Engineer: The target is a bacterial peptide-methionine (R)-S-oxide reductase.

Target sequence: MKKIASLFLFVLIISCAGNAQESKKKDKKTYKVEKTNAEWKKLLSPQEYYVLREAGTERPFTSPLNKNYKEGTFVCAACKTPLYKSEHKFDSGTGWPSFDRAIKGNVELDVDYKIGYARTELKCNTCGGHLGHSFDDGPAKTTGKRHCINGVALNFIPKE

Starting minibinder sequence: MSEAYREAREAGRYTLNRIEAAIDWLMDKGDYTSPEAKELVRLRKRMRRALRRVRDDDPDTVERLARKAAELQARFDEVYNRLPD

Predicted starting complex, target first:
């Protein structure tokens, strides 16, 4: 029960498992931007490092980006790669910024088992920084997906 | 649907979403059993019950939902302030 196809539902409700067989953890992935942990610690705030490099989750309801619906682009806080557009942001009522899709090619999907079952992890495809998780409870009228993103992993670039 | 009903349901759903997000965060940190986690689970149950019972054609239930949403939001804020980093 802990690791079956209904795990998309369990991840949405309490527990689930999913595409664990698609994990690529034995293949070394190289990213366009690679730095040592020491280098990242010098460049990132402690909270940015905790989220982006240690796959931590920021405390909910803390990011000013939760309620930011201005036009613009959300970029990786570490490497500045564009990750999300404001037009794909929606109010999920949760404590983290939510989007129905990423900018094509710029966010990598992976699997983690941190809370005892599979979740779809989202990572910056340029630097490998942890962003958050994808869930299947998003707007049915668009993608059905909710990309739940730590606000600390993003910087907002307003449209000029 | 009356404006009071719409507003009460929106407040209740918003409060419930905040409670559920905090539960998810505690689970992500591995906390399923702390007093705070258990209290949030109780708040979730109470908020869900009020949402299930509201009727647009019953103003007492609409007022009760609005009052419950405010009450449970305040209780949530107290628990949230006790949560670890």
């Amino acid at each position: 029960m802990k690791k079956i196809a209904s795990l998309f539902l369990f991840v949405l409700i309490i527990s689930c498992a999913g595409n664990a067989q698609e994990s690529k953890k034995k293949d070394k992935k190289t990213y366009k931007v690679e730095k040592t942990n020491a280098e990242w610690k010098k460049l990132l705030s402690p909270q940015e490092y905790y989220v982006l490099r240690e796959a931590g989750t920021e405390r909910p309801f803390t990011s000013p980006l939760n309620k930011n619906y201005k036009e613009g682009t959300f970029v990786c806080a570490a490497c500045k790669t564009p990750l999300y557009k404001s037009e794909h942001k929606f109010d999920s009522g949760t404590g983290w910024p939510s989007f129905d899709r990423a900018i094509k090619g710029n966010v990598e999907l992976d699997v983690d088992y941190k809370i005892g079952y599979a979740r779809t992890e989202l990572k910056c495809n340029t630097c490998g920084g942890h962003l958050g998780h994808s869930f299947d409870d998003g707007p049915a009228k668009t993608t059905g997906k909710r990309h739940c993103i730590n606000g600390v992993a993003l910087n907002f670039i307003p449209k000029e | 649907m009356s404006e009071a009903y719409r507003e009460a349901r929106e407040a209740g759903r918003y409060t419930l979403n905040r409670i559920e997000a905090a539960i998810d965060w505690l689970m992500d940190k591995g906390d399923y059993t702390s007093p705070e986690a258990k209290e949030l689970v109780r708040l979730r149950k109470r908020m869900r019950r009020a949402l299930r019972r509201v009727r647009d054609d019953d103003p007492d239930t609409v007022e009760r939902l609005a009052r419950k949403a405010a009450e449970l939001q305040a209780r949530f804020d107290e628990v949230y302030n006790r949560l670890p980093d």

All structures and binding outcomes here are computed predictions, so experiments might show something different.

The first mutant has methionine in place of Asp24, a residue in the binder's first helix with no steady target contact. True or false: this would boost affinity.

Analyst: True, predicted affinity goes up, and this mutant becomes the reference, the design to beat. Met24 rests against the target's Ile115. A flexible, nonpolar side chain probably suits that hydrophobic neighbor better than a short, charged one.

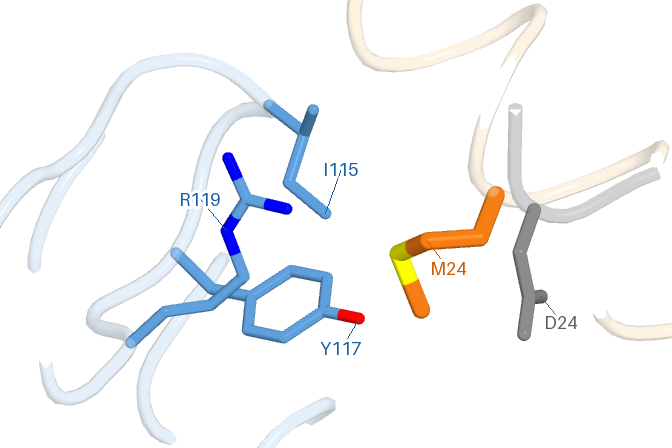
Methionine in place of Asp24, with the old side chain in gray, the new one in orange, and the target's Ile115, Tyr117 and Arg119 in blue. Only one of the repeated predictions is pictured each time, with dashes for its possible hydrogen bonds; the text goes by what most predictions agree on, which may be fewer bonds.

Engineer: Tyr80, in the binder's third helix, lies against the target's Arg59, Pro60 and Phe61, and hydrogen-bonds with Arg59 and the Pro60 backbone. What is the expected outcome of aspartate in its place?

Analyst: Probably unchanged binding, so the reference stays. Asp80 keeps a backbone hydrogen bond to Arg59 and forms a salt bridge with it. That charge pairing may offset the lost ring packing. Elsewhere, the binder's Asn17 loses its hydrogen bond to the target's Ser92 backbone.

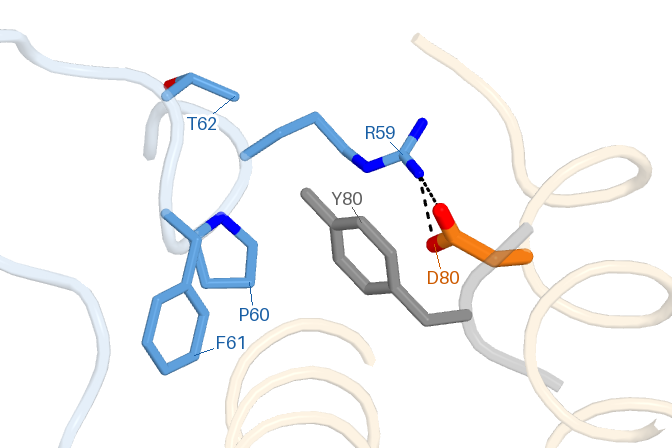
Aspartate in place of Tyr80, with the target's Arg59, Pro60, Phe61 and Thr62.

Engineer: Trp25, in the binder's first helix, touches the target's Thr57, Arg59, Pro60 and Trp96 and hydrogen-bonds to the Thr57 backbone. Report the expected outcome of tyrosine in its place.

Analyst: Binding is likely impaired relative to the reference. Tyr25 touches the same residues, plus Glu58, but lacks the hydrogen bond. Tryptophan's larger ring system probably fills this site better while positioning its NH to reach the backbone.

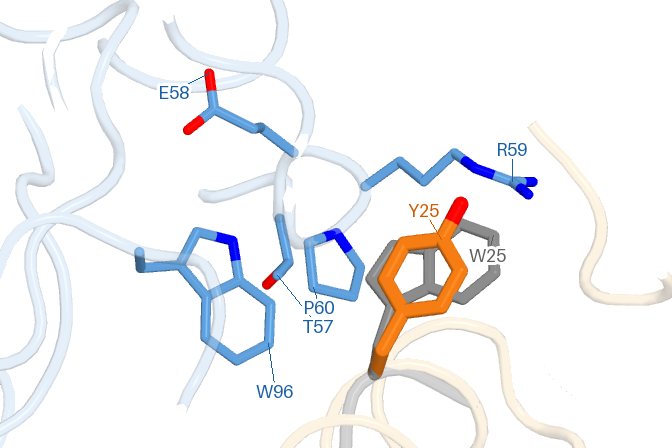
Tyrosine in place of Trp25, with the target's Thr57, Glu58, Arg59, Pro60 and Trp96.

Engineer: Tyr14, also in the first helix, sits against the target's Gly93. True or false: glutamine in its place would boost affinity.

Analyst: False; predicted affinity stays level, and Tyr14 is retained. Gln14 has no lasting contact with the target, and the binder's Ala21 takes over from its Phe76 and Tyr80 in touching the target's Phe61. The ring at position 14 seems to add little in this design.

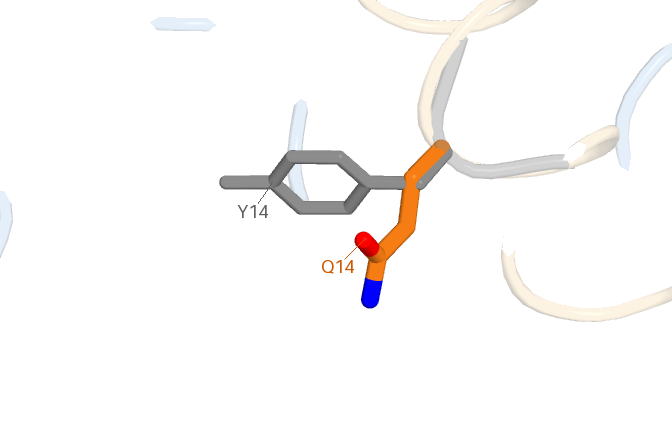
Glutamine in place of Tyr14, with the old binder overlaid on the new pose and no target residue near enough to draw.

Engineer: What is the expected outcome of asparagine in place of the binder's Tyr80, which lies along the target loop from Arg59 to Phe61?

Analyst: Probably greatly diminished binding. No reliable arrangement of the complex emerges, so there are no new contacts to interpret. Asparagine is about the size of aspartate but neutral, which suggests that aspartate's charge is what makes losing the ring tolerable.

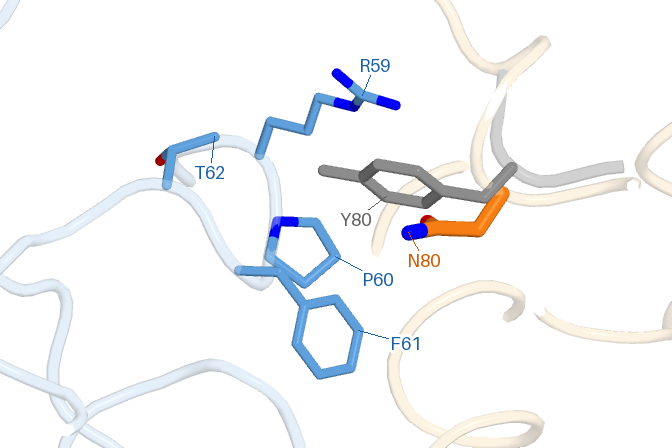
Asparagine in place of Tyr80, with the target's Arg59, Pro60, Phe61 and Thr62.

Engineer: Arg18, in the binder's first helix, leans on the target's Phe61. Report the expected outcome of serine in its place.

Analyst: Binding is likely much improved, and this mutant, carrying Met24 and Ser18, becomes the reference. Ser18 hydrogen-bonds to the backbone of the target's Gly93 through both its hydroxyl and its own backbone. A small residue probably lets the helix settle close to this loop, where glycine leaves the backbone accessible.

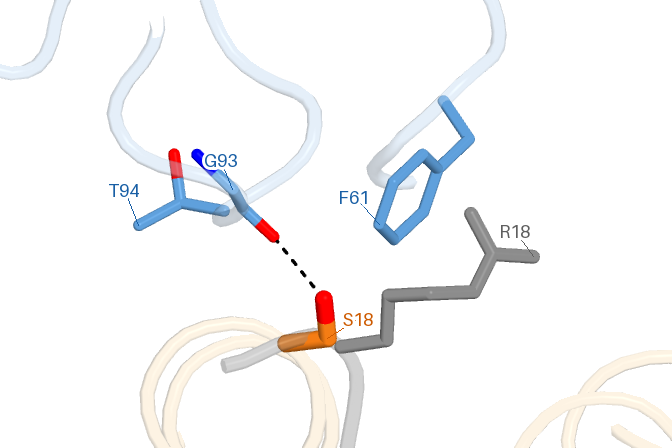
Serine in place of Arg18, with the target's Phe61, Gly93 and Thr94.

Engineer: Asp28, in the binder's first helix, forms salt bridges with the target's Lys114 and Arg119, hydrogen-bonds to Thr57, and touches Lys114 and Ile115. True or false: asparagine in its place would boost affinity.

Analyst: False; predicted affinity goes down. Asn28 hydrogen-bonds to Thr57 and Arg119, but the salt bridges and packing are gone. Since the two side chains are so similar in shape, this basic patch probably prefers a negative charge.

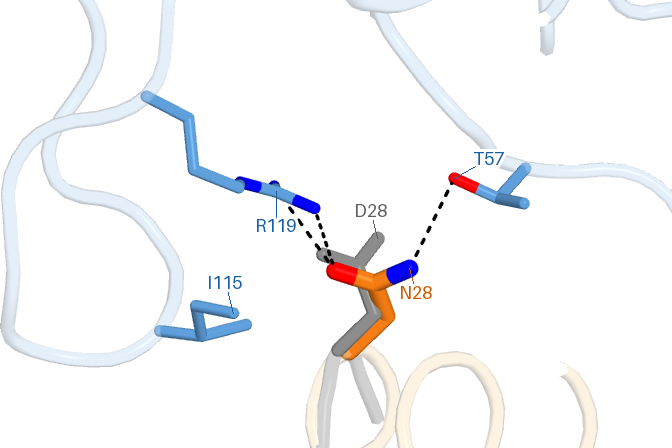
Asparagine in place of Asp28, with the old binder overlaid on the new pose beside the target's Thr57, Ile115 and Arg119.

Engineer: In the current reference, the binder's Tyr14 hydrogen-bonds to the target's Asp91 and rests against Asp91 and Gly93. What is the expected outcome of glutamine in its place now?

Analyst: Probably unchanged binding again, so the reference stays. Gln14 gives up the packing but hydrogen-bonds to the Asp91 backbone. Its reach and polar tip may be enough to stand in for tyrosine.

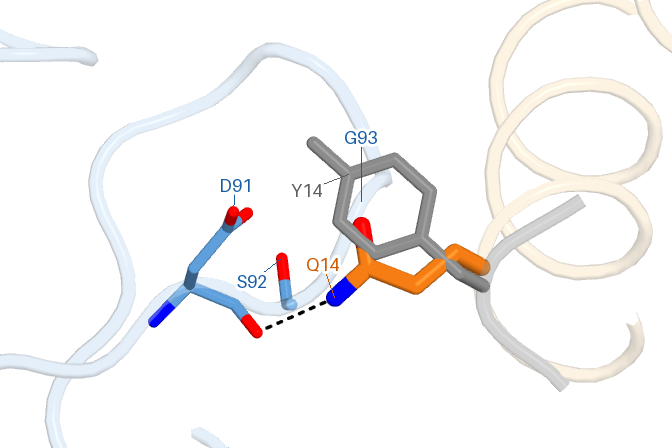
Glutamine in place of Tyr14, with the target's Asp91, Ser92 and Gly93.

Engineer: Report the expected outcome of lysine in place of the binder's Tyr80, which still contacts the target's Arg59, Pro60 and Phe61.

Analyst: Binding is likely severely impaired relative to the reference. Lys80 touches only Phe61, and the binder's Ser18 loses its backbone-to-backbone bond with the target's Gly93. Lysine lacks the ring and brings a positive charge near Arg59, which probably makes it a poor partner for this loop.

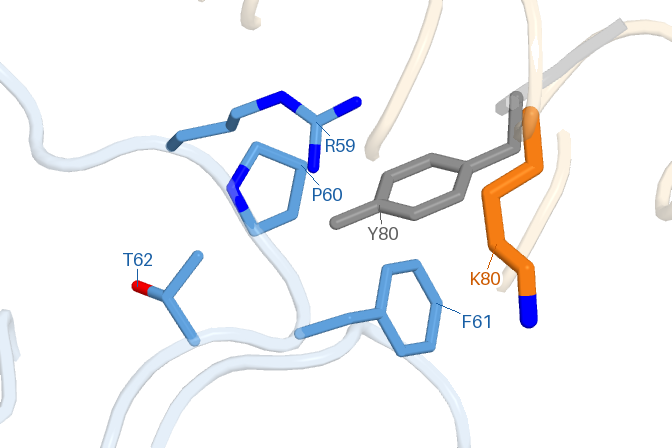
Lysine in place of Tyr80, with the target's Arg59, Pro60, Phe61 and Thr62.

Engineer: True or false: serine in place of the binder's Tyr14, which contacts the target's Asp91 and Gly93, would boost affinity.

Analyst: False; computed affinity goes down. Ser14 makes no steady contact, and the binder's Ser18 loses its hydrogen bonds to Gly93. Serine is probably too short to reach Asp91, which may loosen the neighboring turn of the helix from the target too.

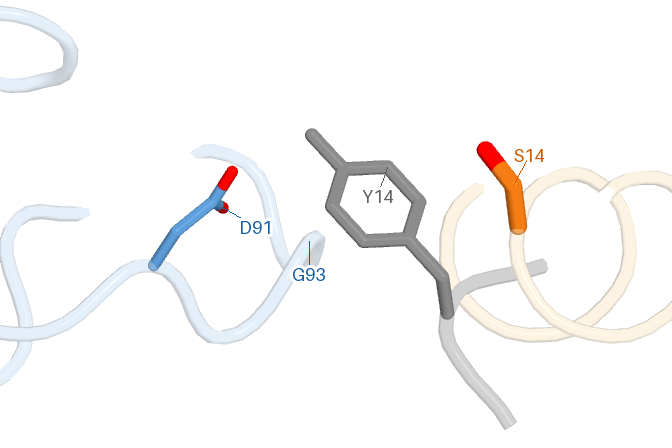
Serine in place of Tyr14, with the target's Asp91 and Gly93.

Engineer: Starting from those same contacts with Asp91 and Gly93, what is the expected outcome of asparagine in place of the binder's Tyr14?

Analyst: Probably diminished binding. Asn14 touches the target's Gly93 but no longer engages Asp91. It carries the same amide as glutamine on a chain one carbon shorter, so reach is a plausible reason for the difference.

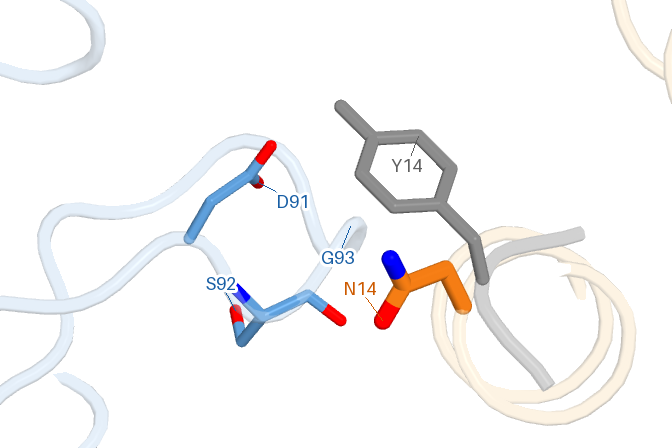
Asparagine in place of Tyr14, with the target's Asp91, Ser92 and Gly93.

Engineer: The binder's Ser18 hydrogen-bonds to the target's Gly93 backbone. Report the expected outcome of tyrosine in its place.

Analyst: Binding is likely far weaker than the reference's. Tyr18 lies against the target's Phe61 and Gly93 without those hydrogen bonds, and the binder's Tyr14 loses hold of the target's Asp91. Like arginine, tyrosine probably takes up too much room here for the helix to sit close.

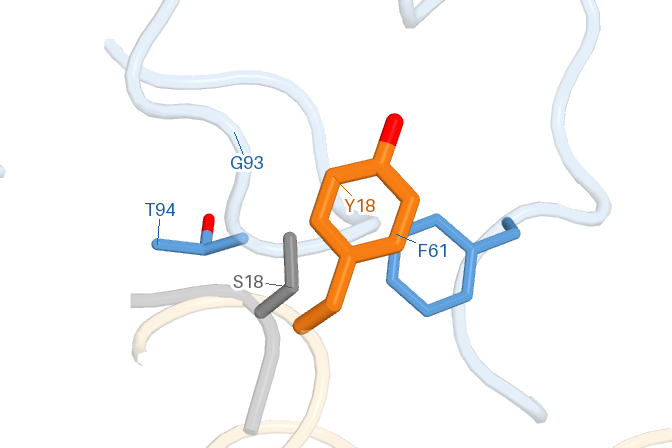
Tyrosine in place of Ser18, with the target's Phe61, Gly93 and Thr94.

Engineer: Leu83, in the loop at the binder's C-terminal end, hydrogen-bonds through its backbone to the target's Arg59. True or false: isoleucine in its place would boost affinity.

Analyst: True, predicted affinity goes up, and the reference now carries Met24, Ser18 and Ile83. Ile83 makes the same backbone bond, while the binder's Trp25 and Tyr32 lose their hydrogen bonds to the target's Thr57 and Ile115, respectively. The contacts do not explain this gain.

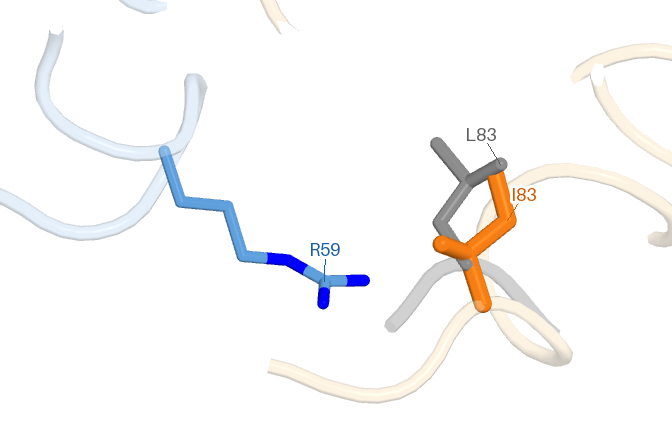
Isoleucine in place of Leu83, with the target's Arg59.

Engineer: In this reference, the binder's Tyr80 keeps its contacts with the target's Arg59, Pro60 and Phe61. What is the expected outcome of asparagine in its place here?

Analyst: Probably sharply diminished binding, as before. Asn80 retains only the backbone hydrogen bond to Arg59. That bond seems insufficient without either ring packing or a salt bridge.

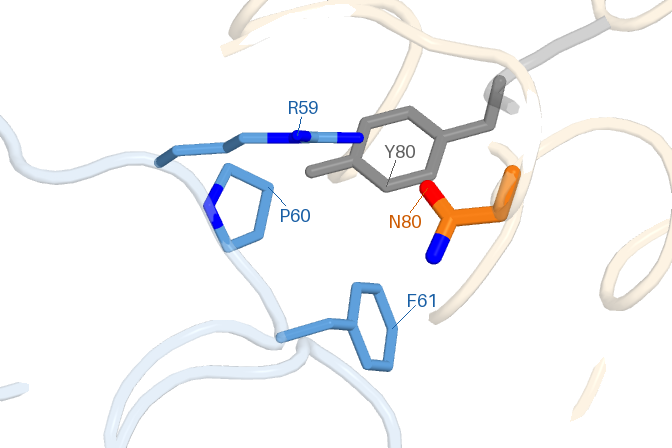
Asparagine in place of Tyr80, with the target's Arg59, Pro60 and Phe61.

Engineer: Tyr32, in the loop after the binder's first helix, now only grazes the target's Ile115. Report the expected outcome of threonine in its place.

Analyst: Binding is likely comparable to the reference, and the mutation is not kept. Thr32 has no persistent contact, while the binder's Asp28 regains its packing against Ile115. With so marginal a contact, there is probably little to lose.

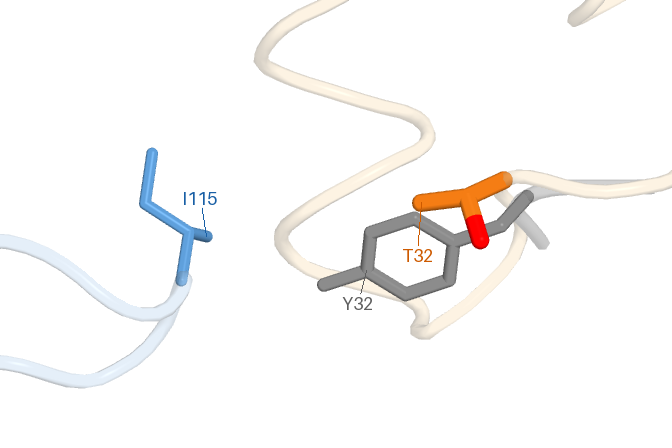
Threonine in place of Tyr32, with the target's Ile115.

Engineer: Asn17, in the binder's first helix, hydrogen-bonds to the target's Ser92 backbone. True or false: lysine in its place would boost affinity.

Analyst: False; modelled affinity drops steeply. Lys17 touches the target's Gly93 and makes no bond to Ser92. Other mutants lose that bond at no clear cost, so lysine's length or charge may also fit poorly this close to the loop.

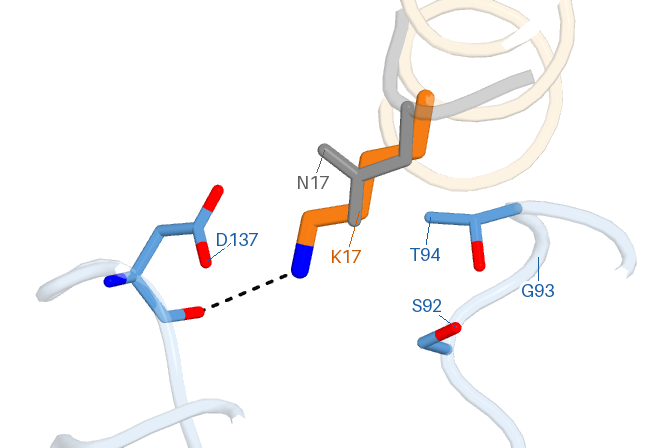
Lysine in place of Asn17, with the target's Ser92, Gly93, Thr94 and Asp137.

Engineer: What is the expected outcome of glutamine in place of the binder's Tyr80, with its packing and hydrogen bonds along the target's Arg59 to Phe61 loop?

Analyst: Probably greatly diminished binding. Gln80 keeps just the backbone bond to Arg59. Although longer than asparagine, it appears to share the same weakness: a neutral amide offers neither a broad ring nor a charge to pair with arginine.

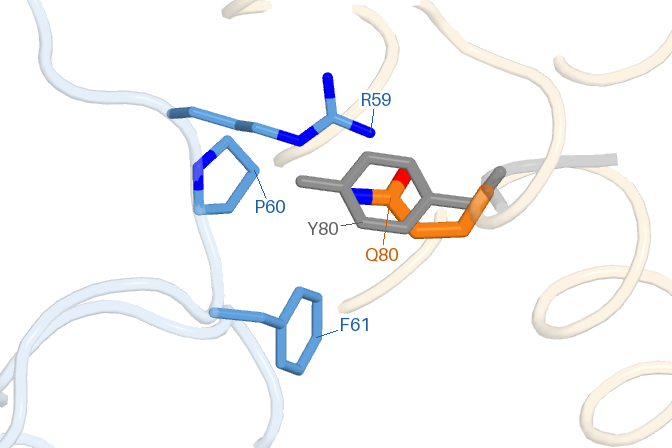
Glutamine in place of Tyr80, with the target's Arg59, Pro60 and Phe61.

Engineer: Which design ranks highest overall?

Analyst: The one with serine in place of Arg18, methionine in place of Asp24 and isoleucine in place of Leu83. It is predicted to bind far better than the start, with a confidently modelled interface.

Its sequence: MSEAYREAREAGRYTLNSIEAAIMWLMDKGDYTSPEAKELVRLRKRMRRALRRVRDDDPDTVERLARKAAELQARFDEVYNRIPD

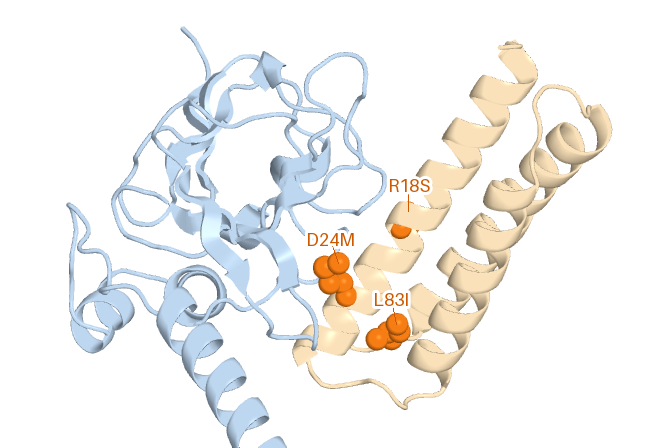
The whole final complex, with the target in pale blue, the binder in pale orange, and side chains that differ from the start as orange spheres.

Engineer: What does this target want from a binder?

Analyst: The predictions favor a first helix that sits close to the target loop from Asp91 to Trp96. On the binder, that means a small serine at 18, asparagine at 17, and tyrosine or glutamine at 14, long enough to reach the target's Asp91. The binder's Ala21 also rests on this loop, though no mutant tests it.

Further along the helix, they favor nonpolar methionine at 24, which lies against the target's Phe135 in the final complex, tryptophan at 25 against the target's Pro60 and Trp96, and a negative charge at 28 facing the target's Arg119.

Near the binder's C-terminus, they favor tyrosine at 80 across the target's Arg59, Pro60 and Phe61, with aspartate the only comparable substitute among those tried. Isoleucine is preferred to leucine at 83 for unclear reasons, and position 32 accepts threonine as readily as tyrosine.

The predictions argue against bulky residues at 18, lysine at 17, short polar side chains at 14, tyrosine at 25, a neutral amide at 28, and amides or lysine at 80.